User: What chemical problem does this site on the carboxypeptidase-like regulatory domain-containing protein from Bacteroidota pose?

The target is MKKLLYIFLFISFSAVSFSGNSDKEKKVIATTQKTLAGKITDVTGESIAGAKITINETGETFFADLEGNFKLTVKTDKVYSISINTIGFQPLEVKSNTLSLFSDLSLKELN

The starting minibinder is SEEVDRLADEVVDLIARAMKKYPGDKKMQRILKQVYDQLDYLRNSGEASDKDIYDFLETHRDPLKKLLQ

In silico complex, binder last:
């Protein structure tokens, strides 16, 4: 039952505007990502644990912790649409350029 | 997968034990219910991948263990 799924792992990074060898490509890759973080609460300020955060364009997902804190990394090459979903609350969608390292996001209950 | 199912069983057990440890703590009960309900949704909705479920479980396992220390 053991499969060597890693033998044929071909992680082509799509940062393949691949023309130079090292300096410019590394500099572009190193400066094209940013970290976004914050806290997810309800409208009263209470933390919401376990919310699912999705970068809609890539399908990448992240989860808030027991205190409602989240962290994610996005490329800076464009503005991404980010969805926040958790059971019992209305979905929230925000643009990545409106978030920071200290983003406070409030969700409204479904009822 | 079998690995995801085993980890899920562990996390569900941690949630249940934490709920028993803090029976009068309304905030803790709400938080633990939120985590359980979200896990249940991810596993049963048909919209979450095994990777999503695994990442959710890994996010919460160690914090839940700390509640039981």
């Amino acid at each position: 039952m053991k499969k060597l799924l890693y033998i044929f792992l071909f992680i082509s990074f799509s940062a393949v505007s691949f023309s130079g060898n090292s300096d410019k490509e590394k500099k572009v890759i190193a400066t094209t990502q940013k970290t976004l973080a914050g806290k997810i609460t309800d409208v009263t300020g209470e933390s919401i644990a376990g919310a699912k955060i999705t970068i809609n364009e890539t399908g990448e997902t992240f989860f808030a912790d027991l205190e409602g804190n989240f962290k994610l990394t996005v490329k800076t090459d464009k503005v991404y649409s980010i969805s926040i979903n958790t059971i019992g609350f209305q979905p929230l969608e925000v643009k990545s350029n409106t978030l920071s390292l200290f983003s406070d996001l409030s969700l409204k209950e479904l009822n | 997968s079998e690995e995801v199912d085993r980890l899920a069983d562990e996390v569900v057990d941690l949630i249940a034990r934490a709920m028993k440890k803090y029976p009068g703590d309304k905030k803790m009960q709400r938080i633990l219910k939120q985590v359980y309900d979200q896990l249940d949704y991810l596993r049963n909705s048909g919209e979450a991948s095994d990777k999503d479920i695994y990442d959710f479980l890994e996010t919460h396992r160690d914090p839940l263990k700390k509640l039981l220390q």

Advisor: A binder must cover greasy side chains while satisfying the charges and backbone groups among them. The target exposes F63, L66 and I87 alongside E46, K52 and D65, and the binder meets them with its second and third helices. All structures and binding effects here come from evaluating computer models, not from measurement.

User: The best design so far serves as the template. Can a mutant with E to M at position 58 and T to V at position 59 out-bind it?

Advisor: Yes, by a wide predicted margin, and it becomes the template. Binder T59 lies against target F63, whereas V59 rests against D65. M58, like E58, makes no lasting contact, and binder Q34 gains contact with target I48. Replacing a hydroxyl with a methyl may suit a partly buried position, but the substitutions share the credit.

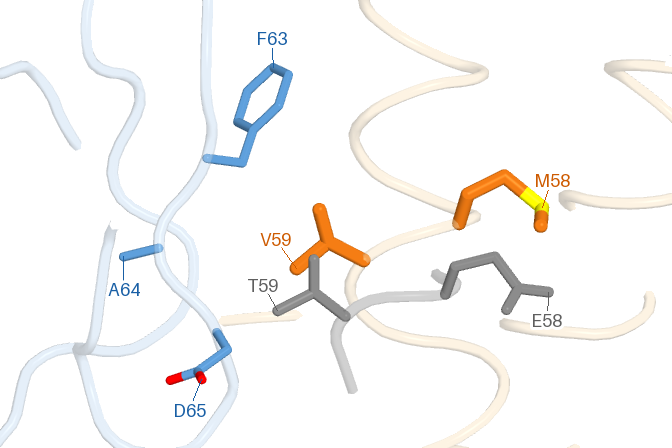
T to V at position 59 and E to M at position 58 near target F63, A64 and D65, with old side chains gray, new ones orange and target residues blue. Dashes in these pictures mark polar contacts in a single prediction; the text counts only contacts that most of the models share.

User: Would I to V at position 31 with V to W at position 59 be preferred?

Advisor: No, the template is predicted to bind far better. Binder position 31 still touches target L66. W59 spreads over target F63, A64 and D65 and adds backbone hydrogen bonds, but binder Q34, Q38 and D55 lose contacts. The large ring may gain its hold at their expense.

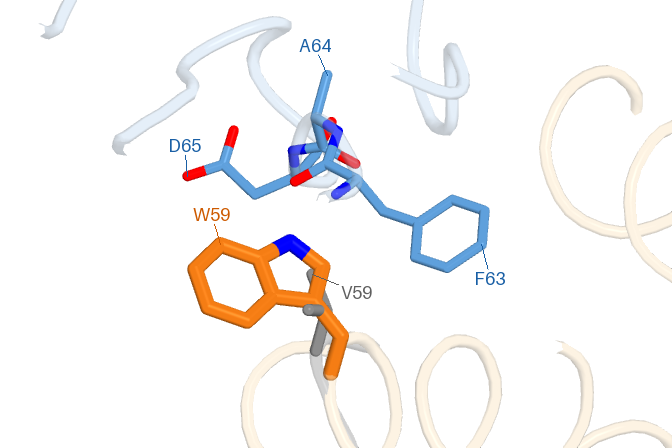
V to W at position 59, beside target F63, A64 and D65.

User: Would V to A at position 35 and D to W at position 52 improve the binder?

Advisor: Probably not; the prediction is much worse. Binder D52 forms a salt bridge with target K52 and a hydrogen bond with T61, while tryptophan merely leans on the lysine. A35 also loses the valine's light touch on target A49. Losing the charge pair is a plausible cost.

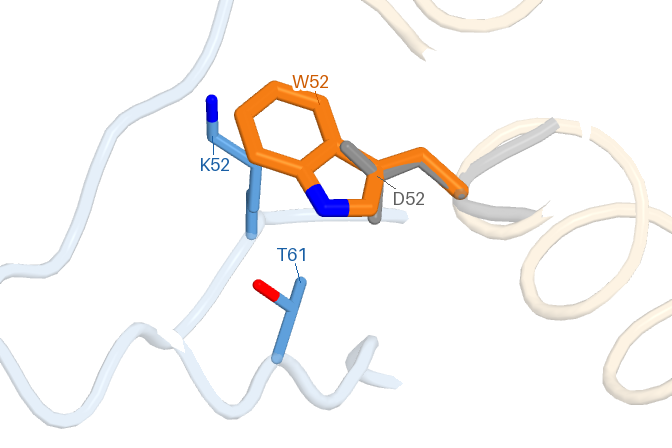
D to W at position 52 near target K52 and T61, with the old binder overlaid on the new pose.

User: Can D to E at position 55 with L to F at position 64 beat the template?

Advisor: No, it falls far short in the prediction. Binder position 55 still meets target F63, and position 64 still meets target L66. Both side chains grow, so crowding is possible, but the contacts do not explain the loss.

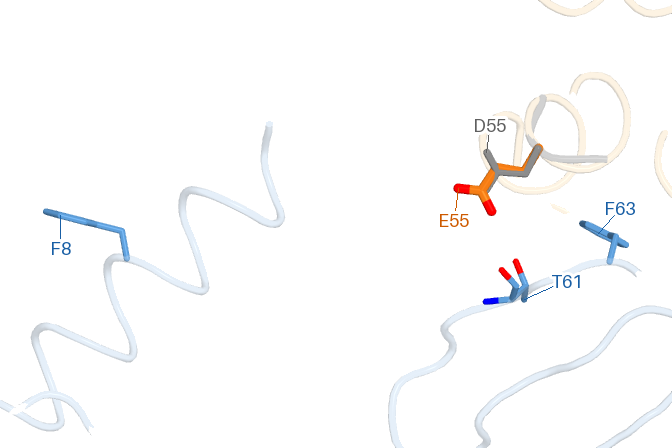
D to E at position 55, with target F8, T61 and F63.

User: Would E to R at position 3 and K to Q at position 27 be favored?

Advisor: No, the model favors the template. Binder position 3 stays out of the interface. K27 grazes target E46 and Q27 does not, although binder R30 gains contact there. Removing a positive charge near that glutamate may weaken the attraction.

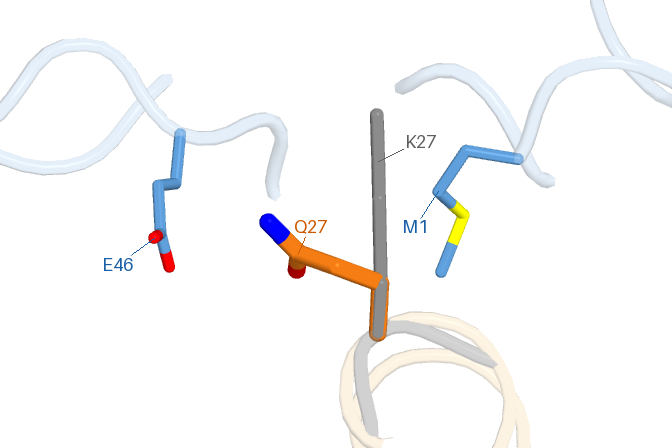
K to Q at position 27 with target M1 and E46, the old binder superimposed on the new pose.

User: Would L to H at position 42 and F to L at position 56 help?

Advisor: Probably not; predicted binding is far worse. Binder L42 sits against target F63, but H42 only brushes it and K52. Binder F56 covers target G50 and F63, while L56 reaches only F63. Binder H60 also loses its hydrogen bond to the backbone of target A64. Both substitutions seem to thin the nonpolar cover around F63.

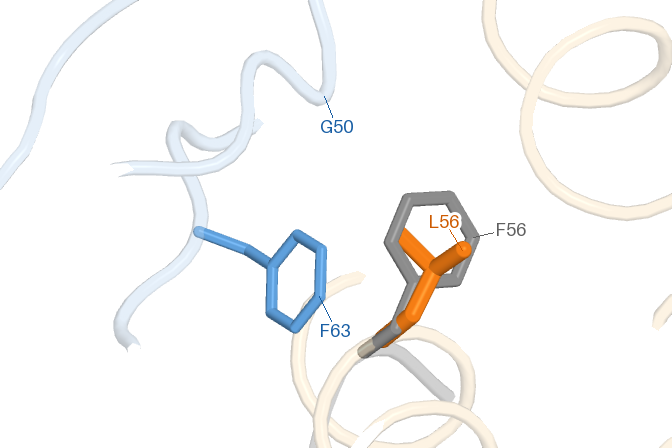
F to L at position 56, beside target G50 and F63.

User: Can D to W at position 55 with F to W at position 56 out-bind the template?

Advisor: No, it is predicted to do far worse. Both original binder residues touch target F63, but the mutant has no reliably modelled placement, so its contacts are unknown. Adjacent tryptophans may simply be too bulky.

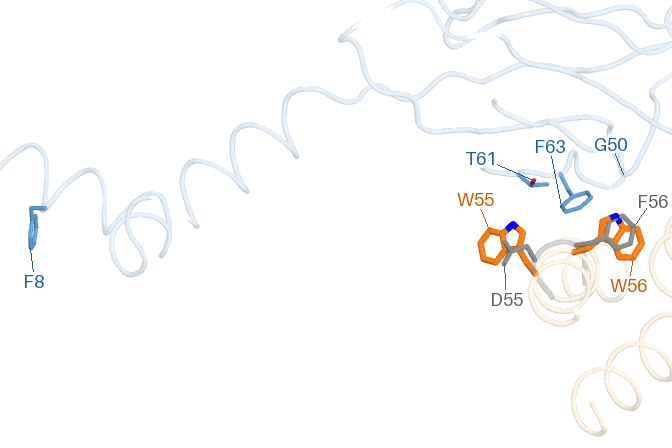
D to W at position 55 and F to W at position 56, with target F8, G50, T61 and F63.

User: Would D to E at position 52 and H to M at position 60 be preferred?

Advisor: Yes, this mutant is predicted to bind better and becomes the template. Binder E52 keeps the salt bridge to target K52 and rests against T61 instead of hydrogen bonding to it. Binder M60 gives up histidine's bond to the backbone of target A64, keeps D65 and adds L66. A flexible nonpolar chain plausibly suits that leucine, though either substitution could drive the gain.

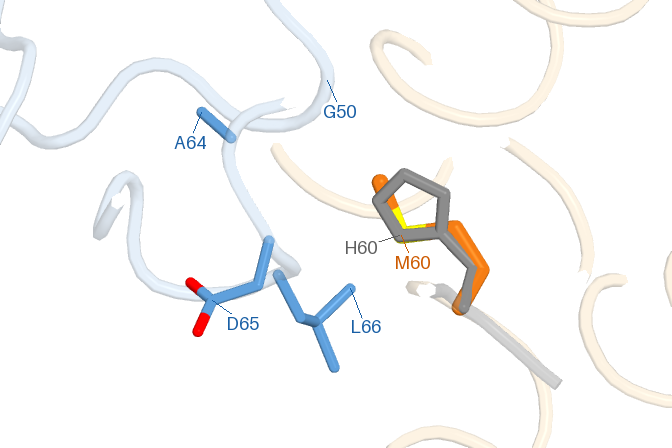
H to M at position 60, among target G50, A64, D65 and L66.

User: Would D to G at position 37 and D to T at position 40 make the binder better?

Advisor: Probably, yes; the prediction improves, and both are carried forward. Binder position 37 only skims target I87 before and after, and position 40 has no lasting contact. Elsewhere, binder Q34 trades its hydrogen bond to the backbone of target A49 for bonds to T86 and the I87 backbone, and Q38 also bonds to T86. Binder I31 and Y41 lose contacts. The helix may settle differently against this loop without the aspartates.

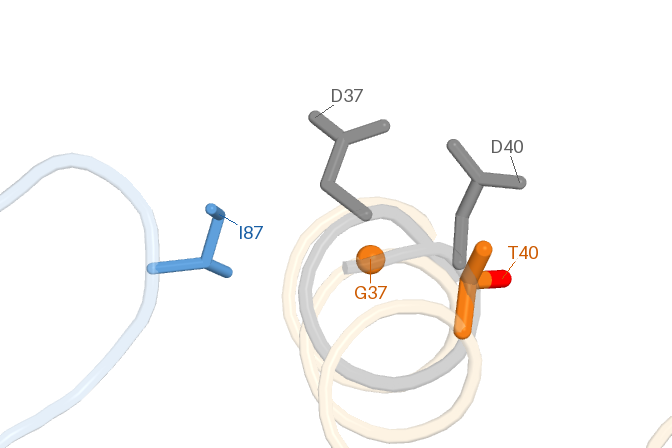
D to G at position 37 and D to T at position 40, near target I87.

User: Can V to L at position 35 with E to A at position 52 do better?

Advisor: No, it falls short in the model. Binder L35 presses more fully against target A49 and L66 than valine does, but A52 loses the salt bridge to target K52 and only grazes T61 and F63. The added nonpolar contact apparently cannot make up for that.

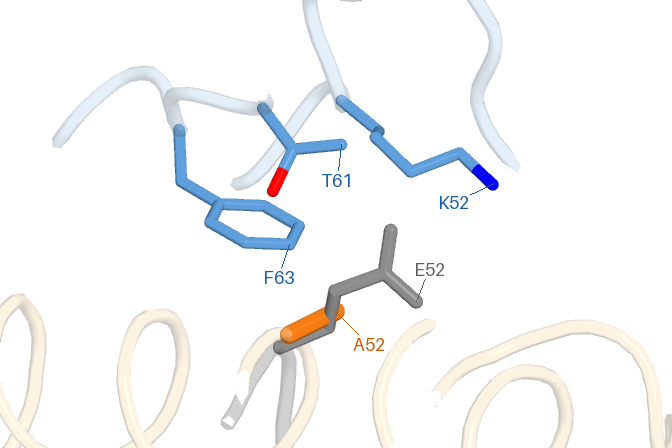
E to A at position 52, with target K52, T61 and F63.

User: Would Y to F at position 54 and L to K at position 64 be favored?

Advisor: No, the template is far ahead in predicted binding. Binder position 54 stays off the target, while K64 abandons the leucine's contact with target L66. The binder shifts, losing the salt bridge its K27 now makes with target E46 and the bonds from its Q34 to target T86 and I87. A charge probably fits poorly at this greasy spot.

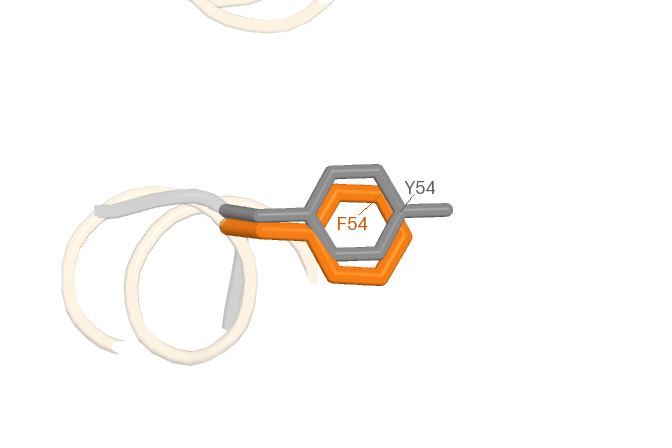
Y to F at position 54, with the old binder overlaid on the new pose and no target residue near enough to draw.

User: Would V to L at position 35 with G to Y at position 37 be an improvement?

Advisor: Probably not; it looks much worse in the model. Binder L35 again fills in against target A49 and L66, while Y37, like glycine, hardly meets target I87. The binder moves: its Y41 reaches I87, but its K27 loses target E46. Extra bulk may displace the helix.

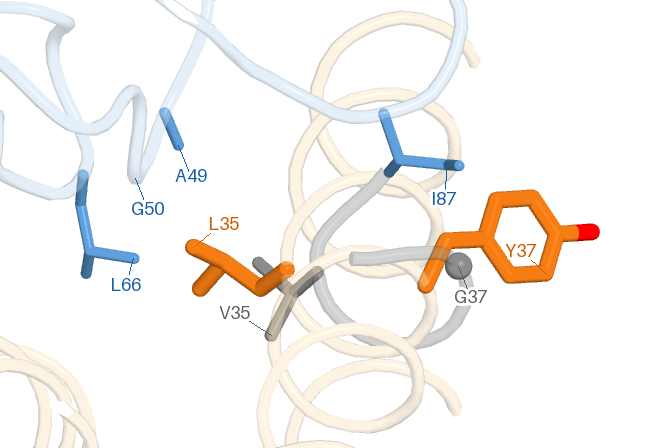
V to L at position 35 and G to Y at position 37, with target A49, G50, L66 and I87.

User: Can G to D at position 37 with F to L at position 56 out-bind the template?

Advisor: No, it is predicted to fall far short. The restored binder D37 only skims target I87, and L56 again keeps target F63 but loses G50. The pose changes, and binder Q38 loses its hydrogen bond to target T86. Either substitution could be responsible.

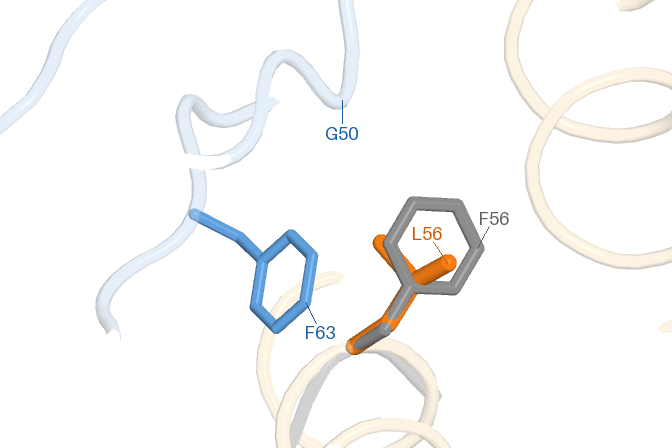
F to L at position 56, near target G50 and F63.

User: Would K to Y at position 51 and P to V at position 63 be preferred?

Advisor: No, the prediction strongly prefers the template. There, binder K51 has no lasting contact and binder P63 lies against target L66. The mutant's placement is too uncertain to read contacts from. Proline may shape the helix usefully, but that is conjecture.

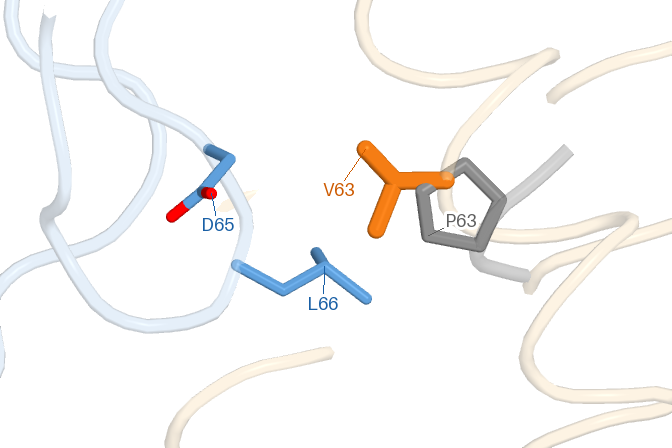
P to V at position 63, near target D65 and L66.

User: Would S to Y at position 1 and V to L at position 59 help?

Advisor: Probably not; predicted binding is worse. Binder position 1 stays clear of the target. L59 adds target F63 to the valine's contact with D65, and binder Q38 and E52 gain contacts, but binder D55 loses F63. As with tryptophan, a larger residue at 59 may crowd out its neighbor.

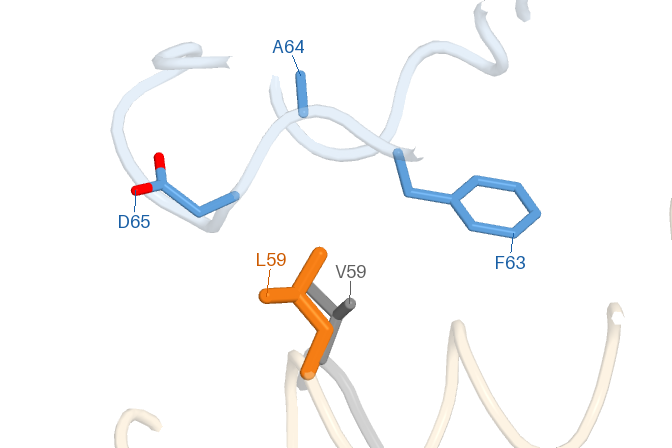
V to L at position 59, beside target F63, A64 and D65.

User: Can Q to R at position 34 with L to I at position 67 beat the template?

Advisor: No, the model puts it behind. Binder R34 keeps the glutamine's partners and adds target F89, while position 67 still just brushes target L66. However, binder Q38 loses its bond to the target I87 backbone, and binder K27 loses its salt bridge. The longer arginine may disturb the surrounding polar network.

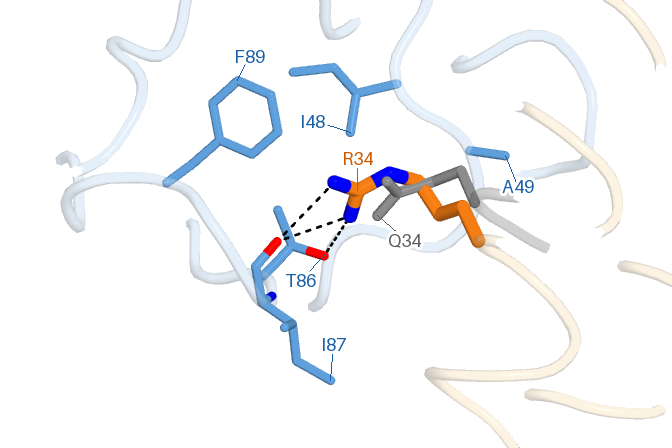
Q to R at position 34, among target I48, A49, T86, I87 and F89.

User: Would M to F at position 60 and P to R at position 63 be favored?

Advisor: No, the template is expected to bind better. Binder F60 adds target G50 to methionine's contacts, and R63 keeps target L66 while forming a salt bridge with E67. Yet binder Q34 swaps its bonds to target T86 and I87 for the earlier one to A49. The local gains seem to cost the hold on that loop.

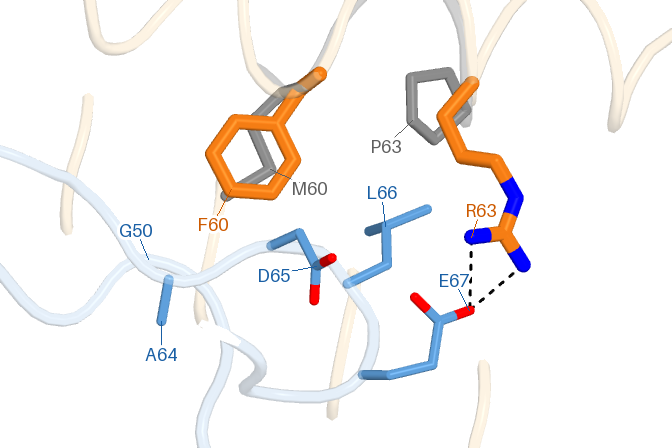
M to F at position 60 and P to R at position 63, with target G50, A64, D65, L66 and E67.

User: Would S to T at position 49 and F to H at position 56 improve the binder?

Advisor: Probably not; it is predicted to be worse. Binder position 49 has no lasting contact either way. H56 keeps target F63 but, like leucine, loses G50. Glycine has no side chain, so phenylalanine's broad ring may be well suited to lying over its exposed backbone.

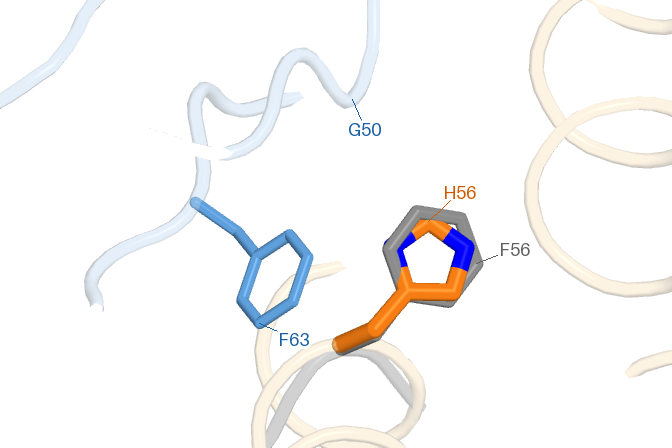
F to H at position 56, beside target G50 and F63.

User: Which design is best overall?

Advisor: It is the template carrying G37, T40, E52, M58, V59 and M60, predicted to bind far better than the start, with a confidently modelled interface.

Its sequence is SEEVDRLADEVVDLIARAMKKYPGDKKMQRILKQVYGQLTYLRNSGEASDKEIYDFLMVMRDPLKKLLQ

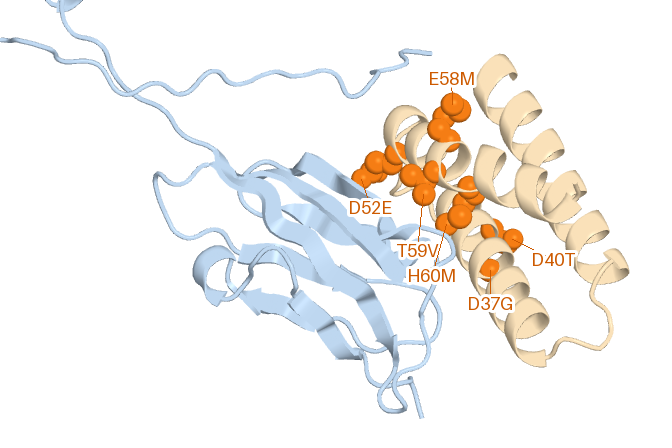
The final complex, with the target pale blue, the binder pale orange and side chains that differ from the start as orange spheres.

User: What does this target want from a binder?

Advisor: The predictions favor a closely fitted nonpolar center. Binder F56 spans target G50 and F63, with L42 and D55 also against F63. A compact V59 meets target D65, while M60, P63 and L64 cover target L66.

Around that center, they favor matched polar groups: an acid at binder position 52 for target K52, basic residues at 27 and 30 for target E46, and glutamines at 34 and 38 for hydrogen bonds to target T86 and the nearby backbone. Glycine at binder position 37 accompanies that arrangement.

They disfavor replacing binder F56, removing the acid at 52, putting a charge at 64, or adding bulk at 35, 37, 55 or 59. Because the substitutions come in pairs, these individual preferences are inferences. Extra local contact repeatedly fails to improve predicted binding when established interactions are lost elsewhere.